Q: The target is a response regulator from Pseudomonadota, possibly a single domain of it: MKPVAKFIPGRKLLIVDDDRLGLSMIAYGLTHAGYRVSTAESAEDAEAWLAGGDRPDLAILDVRMAGQGGLYLARRLHEIDHIPFIMLSAYSEPPVVGQATLYGALGYAVKPMDIPQLIPAIEAALARAYELQELRDARQQLQNALDAERNVSVATGITMMEYRLKRGAAFALLRETARKQRRKLAELADDIVRARETLSFDAAQQNFRVATSRSEMIDT

The starting minibinder is: SRGIRREVRRPIPRPADEAEGRALAIRYIRRLLPGADIQMIRQVFLFDDELKAYLALRERATGRPFLALIEIDFNAGTAIAEADEQPQ

Folding the sequences together gives this model.
Amino acid sequence: MKPVAKFIPGRKLLIVDDDRLGLSMIAYGLTHAGYRVSTAESAEDAEAWLAGGDRPDLAILDVRMAGQGGLYLARRLHEIDHIPFIMLSAYSEPPVVGQATLYGALGYAVKPMDIPQLIPAIEAALARAYELQELRDARQQLQNALDAERNVSVATGITMMEYRLKRGAAFALLRETARKQRRKLAELADDIVRARETLSFDAAQQNFRVATSRSEMIDT
Amino acid sequence: SRGIRREVRRPIPRPADEAEGRALAIRYIRRLLPGADIQMIRQVFLFDDELKAYLALRERATGRPFLALIEIDFNAGTAIAEADEQPQ
């Protein structure tokens, strides 16, 4: 038999579909399979549910709904809520694959479907969402490390200029200063860089005034 | 509201297992929605006090497929059939 539902027990799903009985059937089936399921019968109801502060691990959206439609909600989930989702389409409707892909849909399923057929699509989308989240976290960690290294280098340069030191001596001074202050070197460097950036704005405005004055004196 | 809702009230003994539950769902769908042919049972949930089943039907006059829900309450003795999309 096919492996189902074992990978992510208790995961939260939001199902949005204006087909009341179809929505009810999918919700009961997925609840029986072990998911925590919330439902909405419209994009407006889904928005109200999200405003209540709860977040699903995955949303399942009908492509064609009355009113604003499933693609409107997909765009909001992508751009505002950052909630992963898959789309459902009626069997005989041409899918709007390009639009769903543009809004970052993680999967697509065709109605009518049995719950065993839907579960693999849900699990694949959840796994993909987890992979994407891990990649974002790793990128943020790398970016933070690069920023810290860059800030230390910039702070070393500032220290070289302020104290007329060679690079090694300036770095050693920074490291010792951080140690004496019981701070991480990266933290001290970040403060120095941020303080210099504020002064650079002030200096840029002063340079505008100085340049104006020099221009007036020259034109004498 | 859009849809069909049909009800019958009578003593309905709880089925012993899911197989008898499926047969019970078929019997009452035929009674309450006689103008449709049963294509398949999508889901059956048999609880202590009730049965809930979703069936794919086809309207005999038009051939249009639709979904129906049958709910049977063993304590109250009711069977209620609902269809979201009306048979054409």

A: All structures and effects on binding described here are computed predictions, not laboratory measurements.

Q: After the binder edits F45→V and A83→E, does it attach to the target better than before?

A: No, it is predicted to attach far less well, so the start remains the parent sequence. Binder F45, on strand 2, lies against the target's helical Y28, G29 and H32, while A83, on strand 5, only grazes target L21. The variant has no reliable placement. Valine may be too small to replace the ring, but the edits cannot be judged separately.

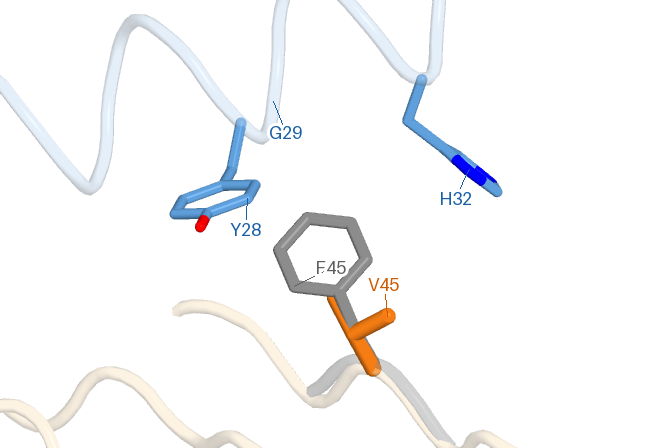
F45→V overlaid on the parent's pose near target Y28, G29 and H32, with the old side chain gray, the new one orange and target residues blue. The close-ups each come from a single predicted structure, whose polar contacts are dashed; some don't hold up in repeat predictions, and the text doesn't count them.

Q: Does A83→K with D84→E favour or disfavour binding?

A: It strongly disfavours predicted binding, and both edits are dropped. Binder D84, on strand 5, forms a salt bridge with target R20 and touches L21, but also sits near the target's negatively charged D19. Glutamate keeps that potentially repulsive charge on a longer arm. The variant's position is too uncertain to show which edit does the harm.

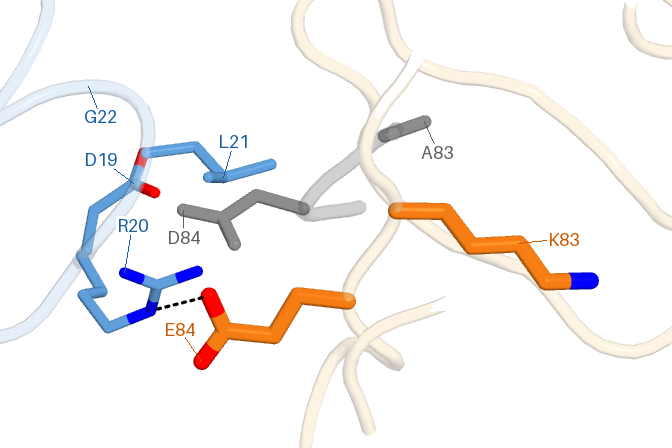
D84→E and A83→K beside target D19, R20, L21 and G22.

Q: Would K52→V with Y54→F likely compromise the binder's hold?

A: Yes, the modelled hold is much weaker, and the parent sequence stays. On binder strand 3, K52 rests against target Y28, while Y54 hydrogen-bonds to target S24 and contacts M25. No dependable complex emerges. Phenylalanine lacks the hydroxyl for that bond and valine lacks lysine's reach, so either loss could matter.

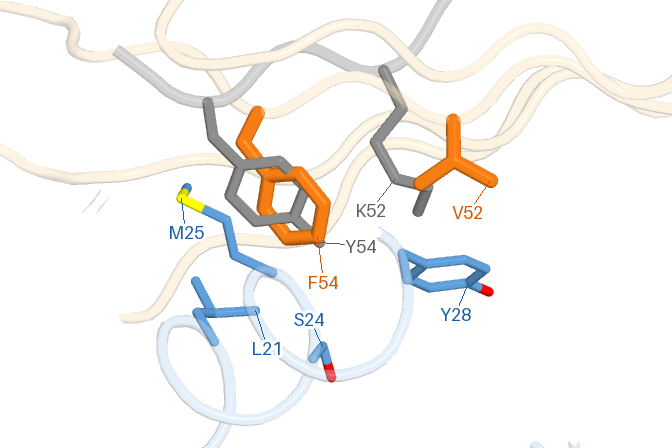
Y54→F and K52→V with target L21, S24, M25 and Y28.

Q: Good or bad for binding: K52→E with L67→R?

A: Very bad, by prediction, so neither is kept. Binder L67, on strand 4, nestles against target L21 and M25. Arginine would bring a charge into that hydrophobic patch, while glutamate reverses the charge beside target Y28. These are only plausible costs, since the new contacts cannot be resolved.

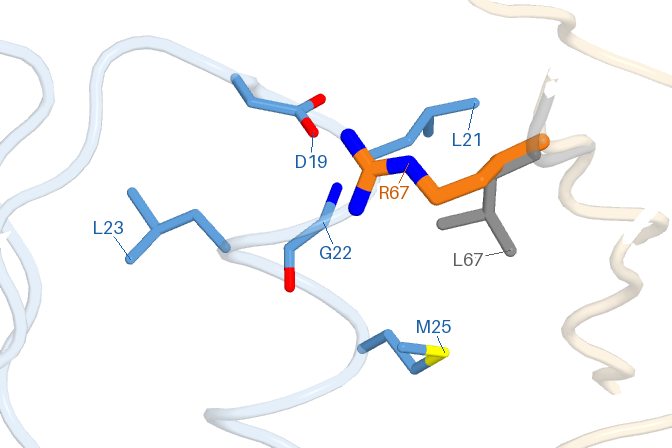
L67→R superimposed on the parent's pose, near target D19, L21, G22, L23 and M25.

Q: Suppose this step introduces R42→A and F45→R. What happens to binding?

A: Predicted binding decreases, and the parent sequence is unchanged. Binder R42, on strand 2, pairs with the charge of target D114 and leans on M25 and P112. Alanine cannot make that salt bridge, and the other edit takes the aromatic ring away from target Y28 and H32. Either may explain why the variant finds no clear seat.

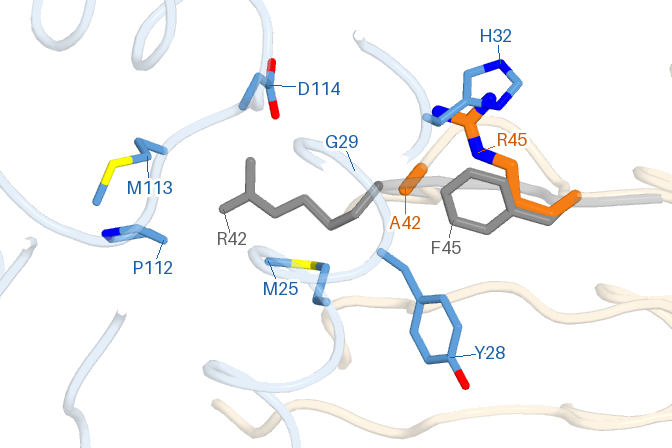
F45→R and R42→A on the parent's pose, with target M25, Y28, H32, P112 and D114.

Q: Does the binder attach better after K52→N and D84→V?

A: No, it is expected to attach far less well, and the pair is discarded. Asparagine offers target Y28 less hydrocarbon surface than lysine does. Valine removes both the attraction to target R20 and the like charge near D19. Without a trustworthy complex, the balance of these effects is unknown.

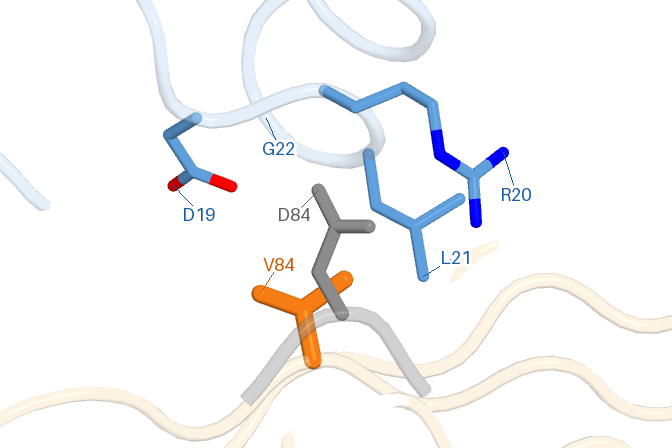
D84→V laid onto the parent's pose beside target D19, R20, L21 and G22.

Q: Comment on whether K52→M with D84→Q favours or disfavours binding.

A: It heavily disfavours computed binding, so the parent sequence stands. Methionine could in principle lie along target Y28 as lysine does, though without the charge. Glutamine stays polar but is neutral beside target D19 and R20. The variant cannot be placed with certainty, and the old contacts do not explain so large a loss.

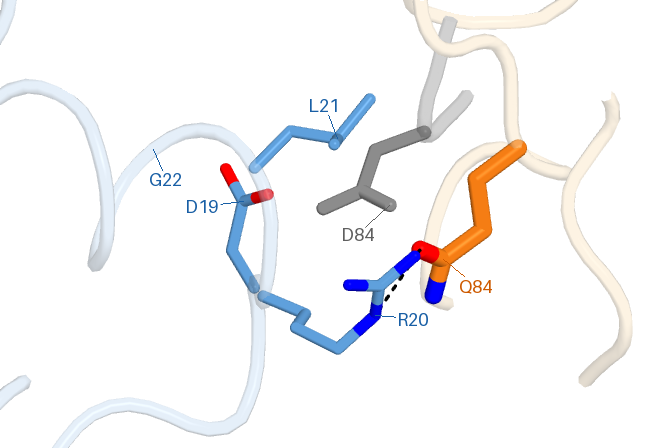
D84→Q with target D19, R20, L21 and G22.

Q: Is the hold likely to suffer with R42→H and D84→W?

A: Yes, it is predicted to suffer severely, and neither edit carries forward. Histidine is shorter than arginine and mostly uncharged, so it probably cannot keep the salt bridge to target D114. Tryptophan puts a bulky ring where aspartate meets target R20 and L21. No settled arrangement is available to separate these effects.

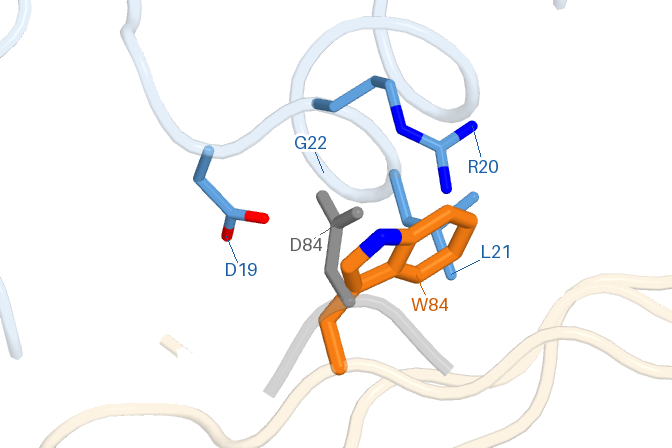
D84→W overlaid on the parent's pose near target D19, R20, L21 and G22.

Q: Is K52→Q with L67→F good or bad for binding?

A: Bad, with a large predicted loss, so the parent sequence stays. Glutamine removes the positive charge by target Y28. Phenylalanine keeps binder position 67 hydrophobic, but its rigid ring may fit target L21 and M25 less well than leucine. That is an inference, as the variant's binding geometry is unresolved.

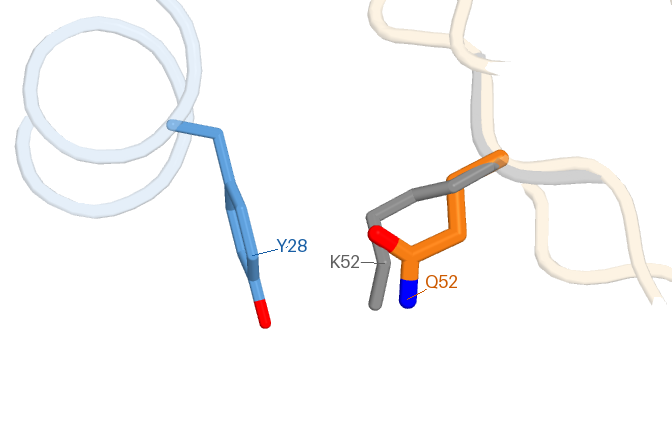
K52→Q on the parent's pose, next to target Y28.

Q: What happens to binding if K52→W and Y54→W go in?

A: Modelled binding falls sharply, and the pair is set aside. Two large rings now occupy neighbouring sites on one face of strand 3, where the parent meets target S24, M25 and Y28. They might crowd each other, or losing the lysine might be enough. With no credible placement, this says little about either tryptophan alone.

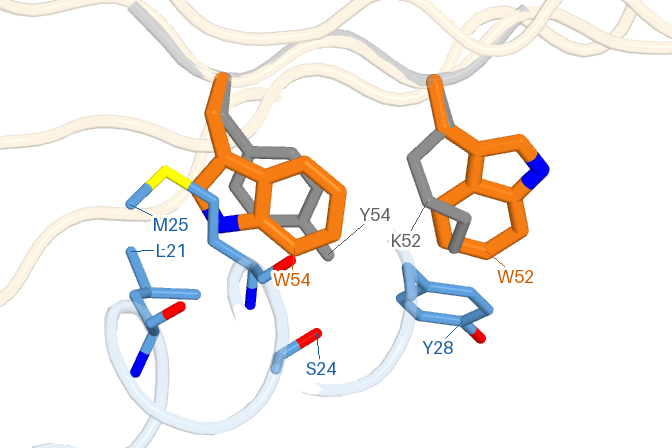
Y54→W and K52→W superimposed on the parent's pose, with target L21, S24, M25 and Y28.

Q: With F45→Y and D84→Q, does the binder attach better than before?

A: No, it attaches less well in the prediction, and the parent sequence is retained. Tyrosine adds a hydroxyl to the ring that sits against target Y28, G29 and H32, where there may be little room for a polar group. The new contacts are uncertain, though, and the binder also loses its charge beside target R20.

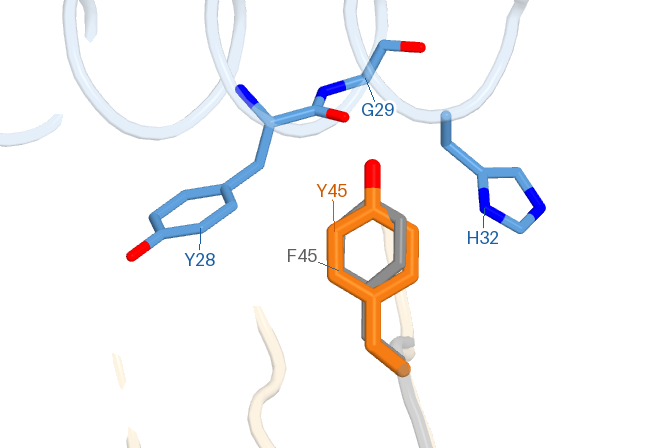
F45→Y laid onto the parent's pose against target Y28, G29 and H32.

Q: Is binding favoured or disfavoured by K52→V with E82→F?

A: It is predicted to be greatly disfavoured, so both are dropped. Binder E82, on strand 5, makes a salt bridge to target R20 that phenylalanine cannot supply, and valine shortens the side chain facing target Y28. Either could account for the lack of a well-defined complex.

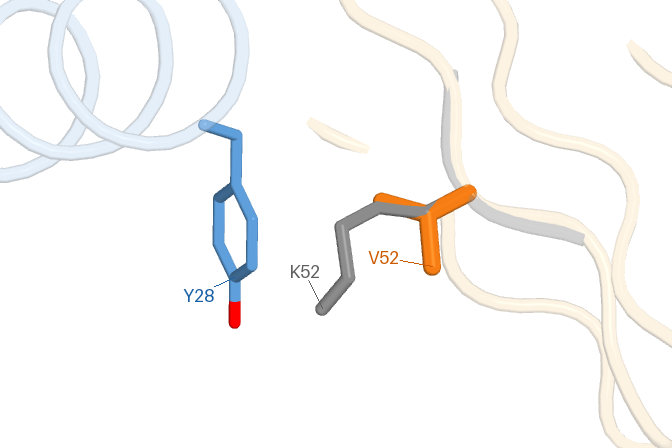
K52→V on the parent's pose beside target Y28.

Q: Would M40→K with D84→Q likely compromise the hold?

A: Unlikely; the predicted hold tightens greatly, and this variant becomes the parent sequence. On binder strand 2, M40 hardly reaches target D114, whereas K40 forms a salt bridge with it. Binder Q84 gives up the bridge to target R20, but still touches L21 and no longer sets a negative charge near D19. Elsewhere, binder E82 gains contact with target L21, binder Q86 hydrogen-bonds to target D19, and binder Q88 makes a backbone hydrogen bond with target Y91.

Since D84→Q also appears in two losing pairs, K40 is a plausible source of the gain, but no variant isolates it.

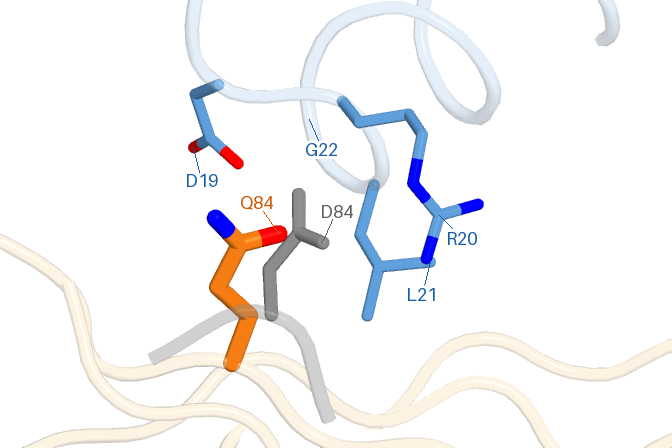
D84→Q among target D19, R20, L21 and G22.

Q: Good or bad for binding: Q43→S with Q84→E?

A: Very bad in the computed result, so the parent sequence keeps both glutamines. Binder Q43, on strand 2, lies against target M25 and hydrogen-bonds to its backbone, which serine is probably too short to do. Glutamate returns a negative charge to the neighbourhood of target D19. Both may contribute, but the variant has no reliable bound position.

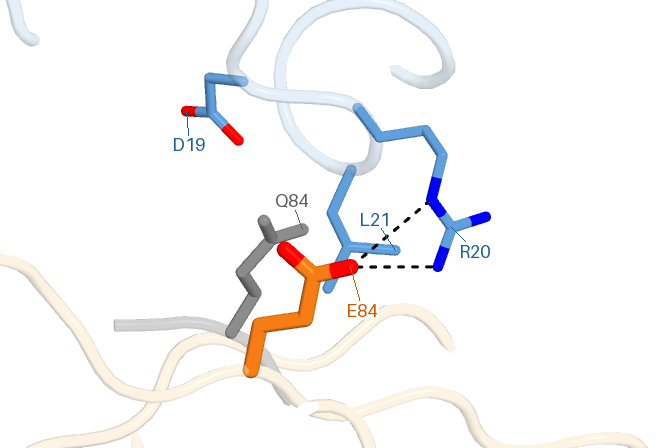
Q84→E near target D19, R20 and L21.

Q: Say this step brings in V8→I and Y54→W. What happens to binding?

A: Predicted binding increases, and both edits join the parent sequence. Like the tyrosine, binder W54 hydrogen-bonds to target S24 and presses against S24 and M25. It also reaches target Y28 and bonds to the backbone of L21. Binder L67 loses contact with target M25, and the bond from binder Q88 to target Y91 disappears.

The broader ring, which still carries a hydrogen-bond donor, seems to suit this helix. Binder position 8, on strand 1, has no lasting target contact before or after, although an effect through the fold is possible.

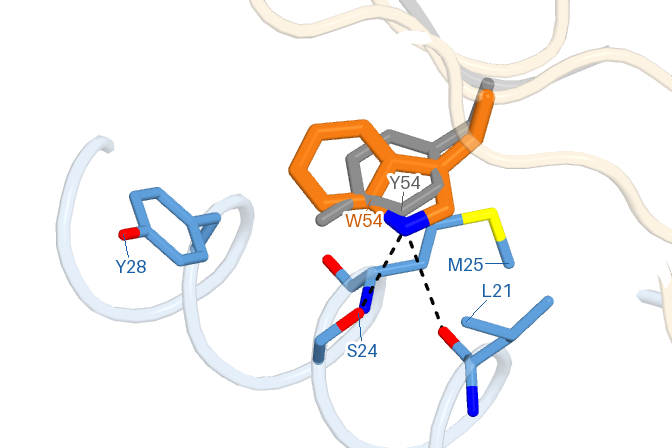
Y54→W against target L21, S24, M25 and Y28.

Q: After K52→D and L67→G, does the binder attach better?

A: No, its modelled attachment is far weaker, and neither edit is kept. Binder D52 only brushes target Y28, and G67 scarcely meets target L21, where lysine and leucine sit snugly. Binder Q86 also loses its bond to target D19, though binder R42 picks up contact with target P112. Lost packing is a likely cause, and glycine may also destabilise the strand.

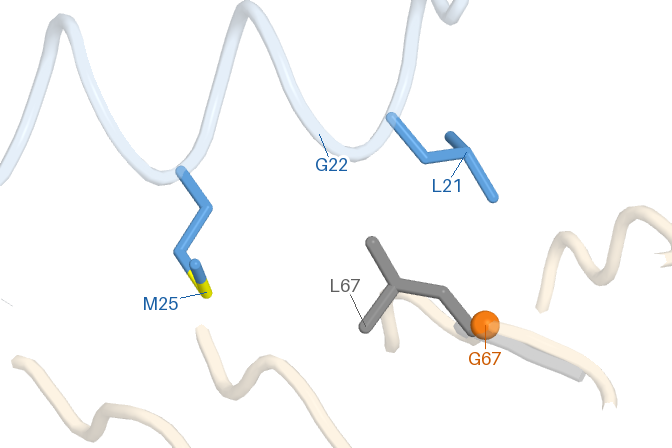
L67→G beside target L21, G22 and M25.

Q: Does A36→F with F47→S favour or disfavour binding?

A: It does neither: predicted binding is about the same, and the parent sequence stays. Binder position 36, on strand 2, makes no consistent target contact with either side chain. Binder F47, in a loop, touches target Y28 and serine does not, which suggests that this contact is dispensable, unless F36 compensates indirectly.

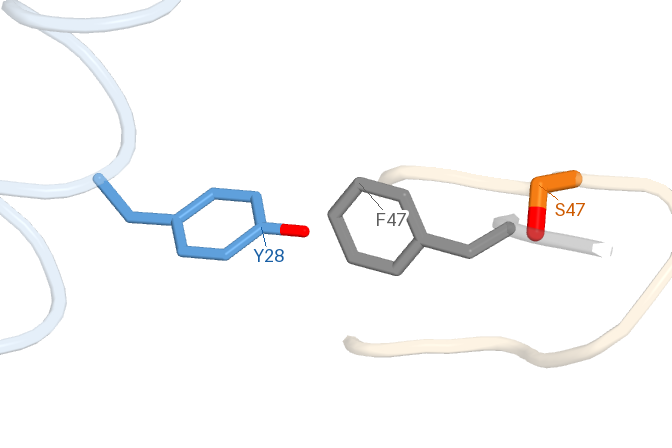
F47→S next to target Y28.

Q: Which design comes out best overall?

A: The one carrying V8→I, M40→K, Y54→W and D84→Q, which has a confidently modelled interface and is predicted to bind far better than the start.

Its sequence is: SRGIRREIRRPIPRPADEAEGRALAIRYIRRLLPGADIQKIRQVFLFDDELKAWLALRERATGRPFLALIEIDFNAGTAIAEAQEQPQ

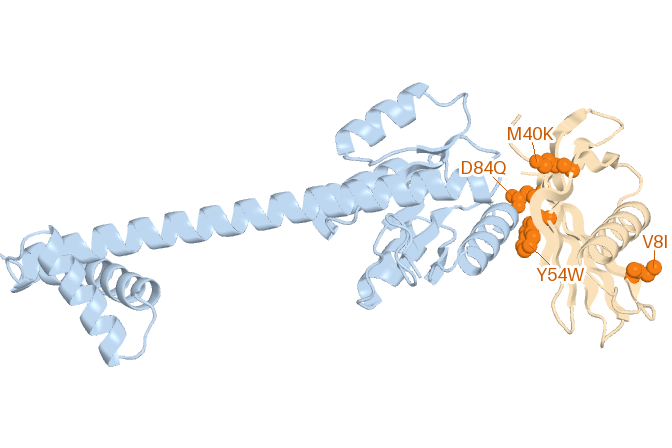
The whole final complex, with the target pale blue, the binder pale orange and side chains that differ from the start as orange spheres.

Q: What does this target want from a binder?

A: The predictions favour close packing along the target helix that carries L21, S24, M25, Y28 and H32. On the binder, that means leucines at 67 and 69 against target L21, phenylalanine at 45 against target Y28 and H32, and a long lysine at 52 beside target Y28. Binder position 54 suits a broad aromatic that can donate a hydrogen bond, and 43 a glutamine that reaches the target backbone.

Around that patch, they favour positive K40 and R42 facing target D114, negative E82 facing target R20, and neutral, polar Q84 and Q86 near target D19. They argue against shrinking the main packing residues, putting a charge at binder position 67, giving up the salt bridges at 42 or 82, or placing an acid at 84. Because the edits come in pairs, each single-position preference remains an inference.